Interface mutations in a minibinder against a fructose-like EIIB component

The target was PTS system fructose-like EIIB component 1 from Escherichia coli O157:H7: MSKKLIALCACPMGLAHTFMAAQALEEAAVEAGYEVKIETQGADGIQNRLTAQDIAEATIIIHSVAVTPEDNERFESRDVYEITLQDAIKNAAGIIKEIEEMIASEQQ

The starting design was a 67-residue minibinder: GLIQLSENTYLAYEDEKRGRSYRAIIDGNRVTLRYTSPIMTMRFAAIDVKSEDELIEFLRENVPGYQ

Folding the sequences together gives this model.
């Protein structure tokens, strides 16, 4: 069974940390065996916008954000794991692993 | 049960050995769950509860070890 991780990275003023967080999450998620799609919201607007289908199909939804994302009501029916841009940049692989552990413990 | 830590924040579960904790932030009917570990702070679930029974069910579903 394939598994999908989606993420949204948002920073109102800068592109660099948004890009770094998105890159770190993508690399870690691919390494963990996920199909990946990541939206960014920064000074250049919204890139790679997550669709309703992406949100419905995802196993894990991460918001790596400094602000509330634009159009956040898309996610109102889903559990979202909200972390900072800095934490994602620092250790995306560890974060994904701890989220997986949390999900596994919920299924007990 | 919940242990009040501050005006709006309650401890729901703590794994001291691993440095991991689960807290509930309660603002009116809105309950948000926060997970903290050595590597991150994460908000991961939220609900608008209508009763104490709904709150207990939400905590049991989302917080490992909650009684």
């Amino acid at each position: 069974m394939s598994k999908k991780l989606i993420a949204l990275c948002a920073c109102p003023m800068g592109l660099a940390h948004t890009f770094m967080a998105a890159q770190a999450l993508e690399e870690a998620a691919v390494e963990a065996g996920y199909e990946v799609k990541i939206e960014t919201q920064g000074a250049d607007g919204i890139q790679n916008r997550l669709t309703a289908q992406d949100i419905a199909e995802a196993t894990i939804i991460i918001h790596s954000v400094a602000v509330t994302p634009e159009d956040n009501e898309r996610f109102e029916s889903r559990d979202v794991y909200e972390i900072t841009l800095q934490d994602a940049i620092k250790n995306a692989a560890g974060i994904i692993k701890e989220i997986e552990e949390m999900i596994a413990s919920e299924q007990q | 049960g919940l242990i009040q830590l501050s005006e709006n924040t309650y401890l729901a579960y703590e794994d001291e050995k691993r440095g991991r904790s689960y807290r509930a932030i309660i603002d009116g009917n809105r309950v948000t769950l926060r997970y903290t570990s050595p590597i991150m702070t994460m908000r991961f679930a939220a609900i608008d509860v209508k009763s104490e029974d709904e709150l207990i069910e939400f905590l049991r579903e989302n917080v490992p070890g909650y009684q």

All structures and binding outcomes described here were computed, and none was measured.

The site combined a target strand (Y81, E82, I83) with a helical face bearing I95, E98, I99 and M102. Binder I39, M40, M42 and F44 covered its nonpolar parts, while binder R43 paired backbones with target E82. Binder R20, Y35 and S37 made polar contacts with target E98. Each round mutated the best design so far, termed the baseline.

1. M42I replaced a methionine in the binder's fifth strand that rested against target Y81, I83, I99 and M102. Grafting it onto the baseline greatly loosened the predicted grip. No reliable pose emerged, possibly because a shorter, β-branched side chain could not follow the surface as flexible methionine did.

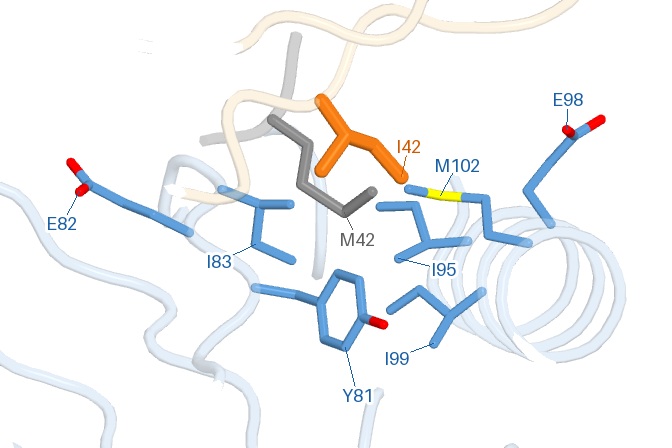
M42I is shown with target Y81, I83, I99 and M102, the old side chain in gray, the new in orange and target residues in blue. In every panel, a dashed line is a polar contact in that particular model; the text counts only contacts that most of the models share.

2. M42I was paired with A46S, at a loop position without a steady target contact. Binding was expected to be far weaker than the baseline's. The placement remained uncertain, so serine evidently did not make up for the isoleucine.

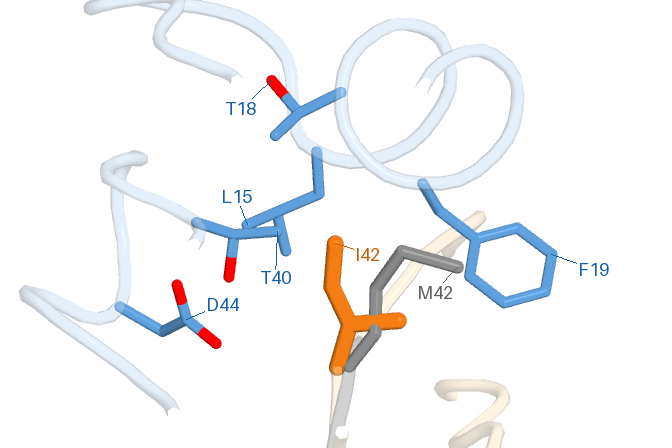
M42I is shown with target L15, T18 and F19, the old binder overlaid on the new pose.

3. M40K altered a fifth-strand residue lying against target D87, I95 and E98, and N62K a helix residue that grazed target E106. This binder was predicted to bind far less avidly than the baseline. It had no dependable pose; burying a charge near target I95 may have been costly, although the mutations were not separated.

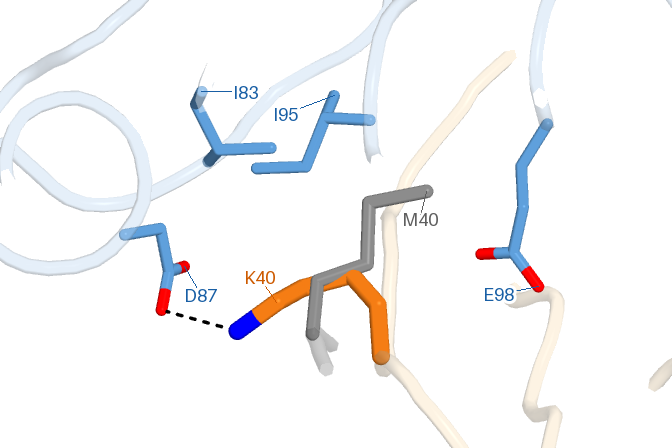
M40K is shown with target I83, D87, I95 and E98.

4. Y35S shortened a fourth-strand residue that hydrogen-bonded to target E98 and leaned on M102, while I39L changed a loop residue contacting target G94, I95 and E98. Together they greatly loosened the modelled grip. New contacts could not be assigned, but serine was probably too short to fill both roles of tyrosine.

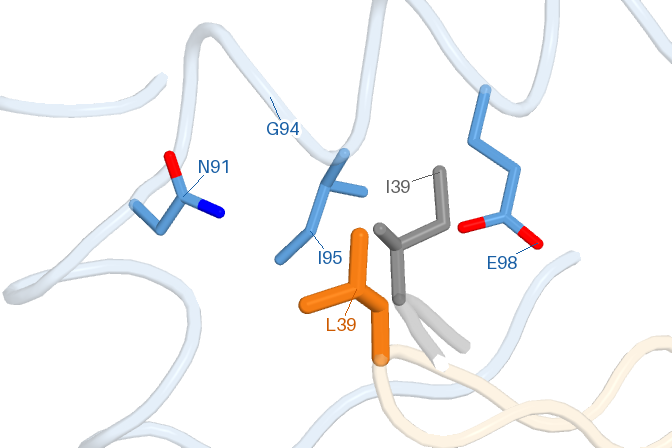
I39L is shown with target N91, G94, I95 and E98, the old binder overlaid on the new pose.

5. I39Y put an aromatic ring in the same loop beside the target helix and was combined with M42I. Expected binding was weaker than the baseline's. The setback was less severe than with M42I alone, but no trustworthy pose was available to explain why.

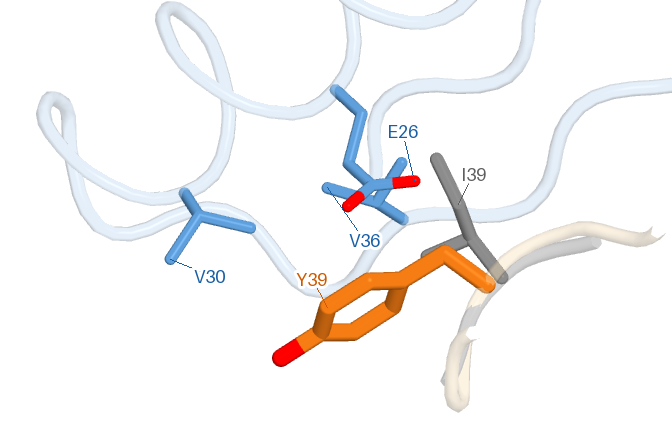
I39Y is shown with target E26, V30 and V36, the old binder overlaid on the new pose.

6. Y22M replaced a third-strand ring resting on target M102, and T41Y enlarged a fifth-strand residue that brushed target E82, I83 and D87. The variant was predicted to bind much less avidly. With its position unresolved, either the lost ring or crowding along the strand could have been responsible.

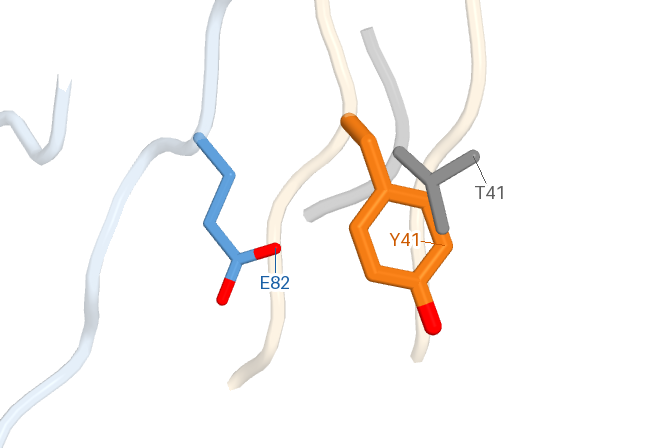
T41Y is shown with target E82, the old binder overlaid on the new pose.

7. I39K, M42F, F44Y and N62Y were introduced together. The first three original residues had between them covered target Y81 and the helical face, whereas binder N62 had only skimmed target E106. The set sharply loosened the predicted grip. No convincing pose was found, and no single mutation could be blamed.

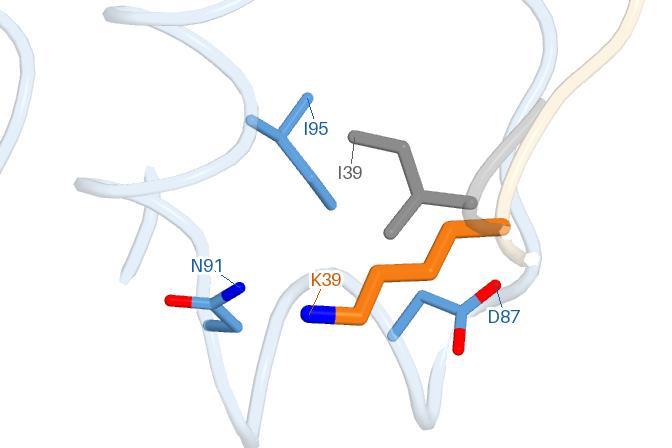
I39K is shown with target D87, N91 and I95, the old binder overlaid on the new pose.

8. I39L and M42K changed two residues on the nonpolar patch, alongside E61R in the binder helix, where glutamate had grazed target E106, and Q67N at the noncontacting terminus. Binding was expected to be far stronger, and all four entered the baseline. In a shifted pose, binder K42 formed salt bridges with target D79 and E106 and both lay against and hydrogen-bonded to Y81. Binder M40 left target D87 and gained Y81 and I99, formerly covered by binder M42, while L39 made only light contacts. Binder R34 gained a salt bridge to target E82, and binder R20 lost those to target E98 and E101. Lysine plausibly favored the shift by reaching the acidic edge of the patch, although it was not introduced alone.

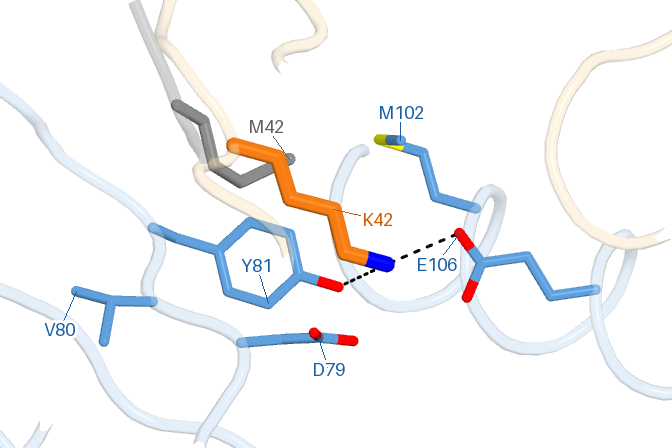
M42K is shown with target D79, Y81, M102 and E106, the old binder overlaid on the new pose.

9. R34V and K42E replaced the partners of target E82, D79 and E106, accompanied by L39Y in the lightly touching loop and R60K at a noncontacting helix position. This binder was predicted to bind far less avidly than the new baseline. No reliable pose remained, probably because one positive charge was removed and another reversed beside an acidic surface.

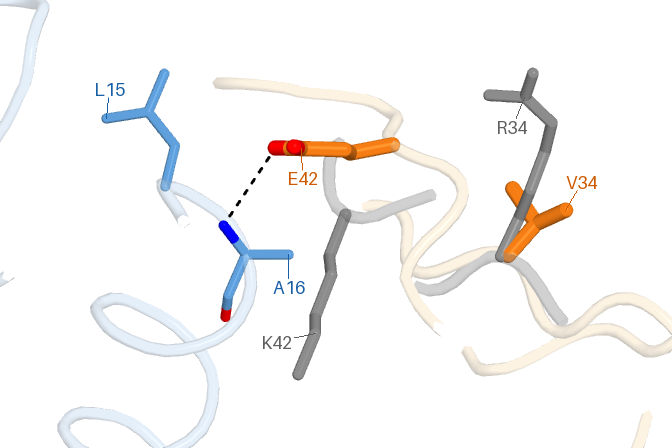
K42E and R34V are shown with target L15 and A16, the old binder overlaid on the new pose.

10. T36I changed a fourth-strand residue with no steady contact, and L39Y one that skimmed target I83, D87 and the helix from N91 to E98. Grafting both onto the baseline slightly improved its modelled grip, and they were kept. Binder I36 made no steady contact, Y39 only brushed target I83, D87 and E98, and binder K42 lost its hydrogen bond to target Y81. These contacts did not explain the gain.

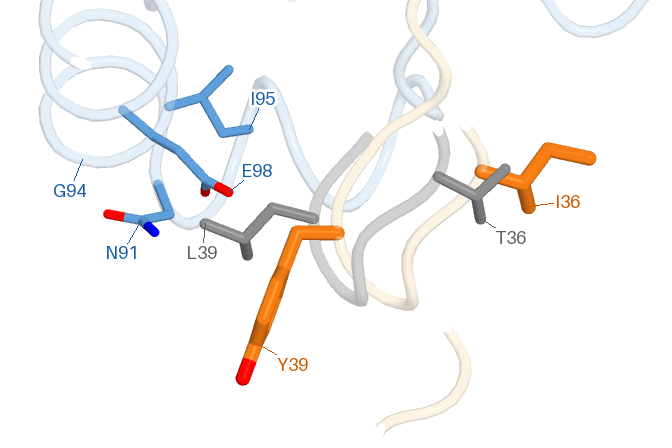
L39Y and T36I are shown with target N91, G94, I95 and E98.

11. R43Y replaced a fifth-strand arginine that by now paired backbones with target V80 and hydrogen-bonded to the backbone of F75 and R78. A45R enlarged a loop residue contacting target S77, R78 and D79. Expected binding was far weaker. Binder R45 kept alanine's contacts, while Y43 retained the pairing but exchanged the other hydrogen bonds for one to target E82. Binder R34, M40 and A46 lost contacts with target E82, M102 and E76, respectively. Arginine at 43 probably suited the target's backbone carbonyls better, though A45R may also have contributed.

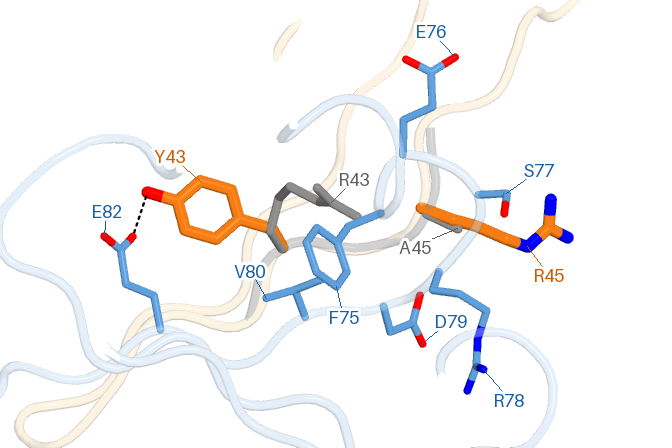
R43Y and A45R are shown with target F75 through V80 and E82.

12. A46P altered a loop residue that shared a backbone hydrogen bond with target E76. The variant was predicted to bind slightly more avidly and became the baseline. Proline only grazed target E76, but binder R43 gained a hydrogen bond to that residue's backbone while ceasing to pack against target V80. Binder S37 also hydrogen-bonded to target E98. Proline may have stiffened the loop in a useful shape.

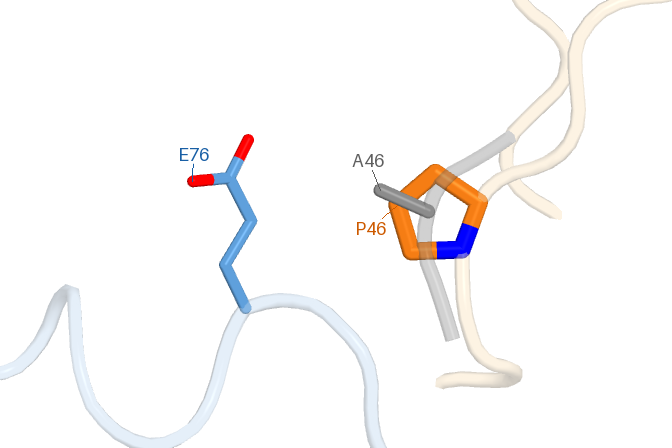
A46P is shown with target E76.

13. Y39V shrank a loop residue lightly touching target I83, D87, I95 and E98, and R43N shortened the side chain bonded to the backbone of target F75, E76 and R78. The pair slightly loosened the predicted grip. Binder V39 remained peripheral, while N43 kept the pairing with target V80 and traded the three other bonds for one to E82. Binder R30 and R34 lost salt bridges to target E76 and E82, and binder S37 lost its bond to target E98. New packing by binder K42 and F44 may have softened these losses.

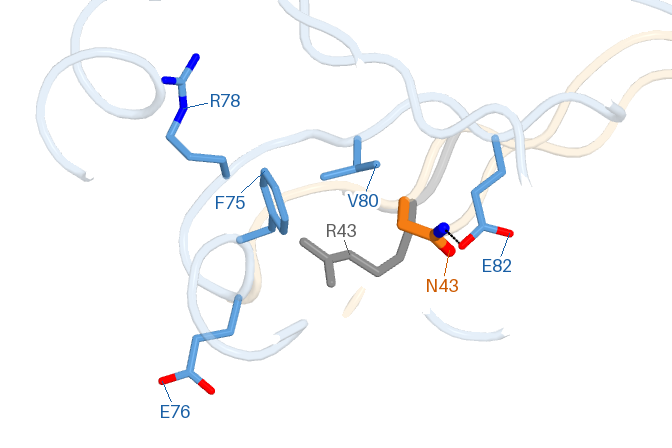
R43N is shown with target F75, E76, R78, V80 and E82.

14. K42I removed the lysine that bridged target D79 and E106 and contacted Y81. Binding was expected to be far weaker than the baseline's. Isoleucine rested on target Y81 and M102 without either salt bridge, and binder S37 and M40 lost contacts with target E98 and Y81, respectively. This single mutation suggested that nonpolar packing could not replace lysine's reach and charge.

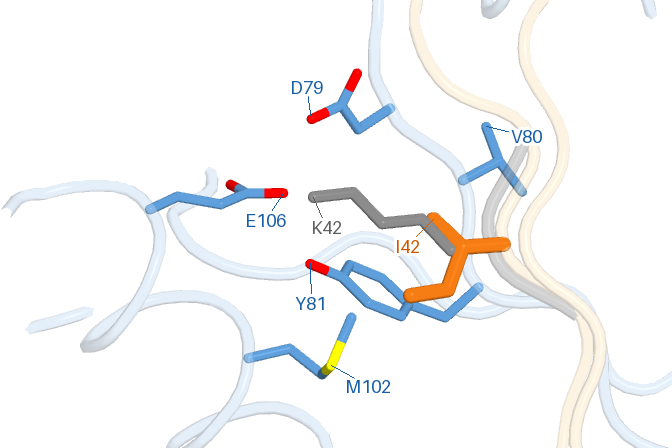
K42I is shown with target D79, Y81, M102 and E106.

15. Y39L restored leucine where tyrosine had brushed target I83, D87, I95 and E98, and F58Y changed a noncontacting helix residue. This binder was predicted to bind slightly more avidly, and both mutations were retained. Binder L39 settled against target E98, while binder Y58 made no steady contact. Closer loop packing was a plausible cause, although it was not isolated.

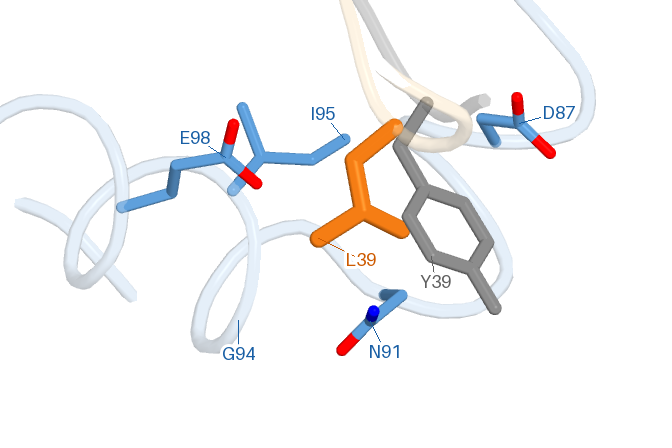
Y39L is shown with target D87, N91, G94, I95 and E98.

The best design came from round 15 and was predicted to bind far more strongly than the start. It carried T36I, I39L, M42K, A46P, F58Y, E61R and Q67N: GLIQLSENTYLAYEDEKRGRSYRAIIDGNRVTLRYISPLMTKRFAPIDVKSEDELIEYLRRNVPGYN

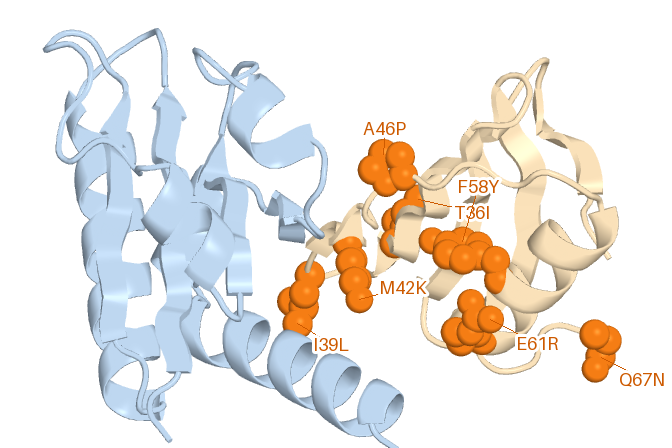
The final complex is shown with the target in pale blue, the binder in pale orange and side chains differing from the start as orange spheres.

Overall, the predictions favored a binder that paired with the target strand, covered the neighboring nonpolar patch and met the surrounding acids with positive charges. Binder T41, R43 and A45 used their backbones to bond to target E82, V80 and D79, respectively. The preferred binder side chains were lysine at 42 for target D79 and E106, arginine at 43 for the backbone of target F75, E76 and R78, and arginine at 34 for target E82. A flexible nonpolar residue at binder 40 covered target Y81, I99 and M102, while hydroxyls at binder 35 and 37 engaged target E98. Proline at binder 46 helped slightly, and the case for leucine at 39 was less clear. The predictions disfavored isoleucine at binder 42 and, on evidence from combined mutations only, an acid at 42, lysine at 40, serine at 35 and loss of the arginines at 34 and 43.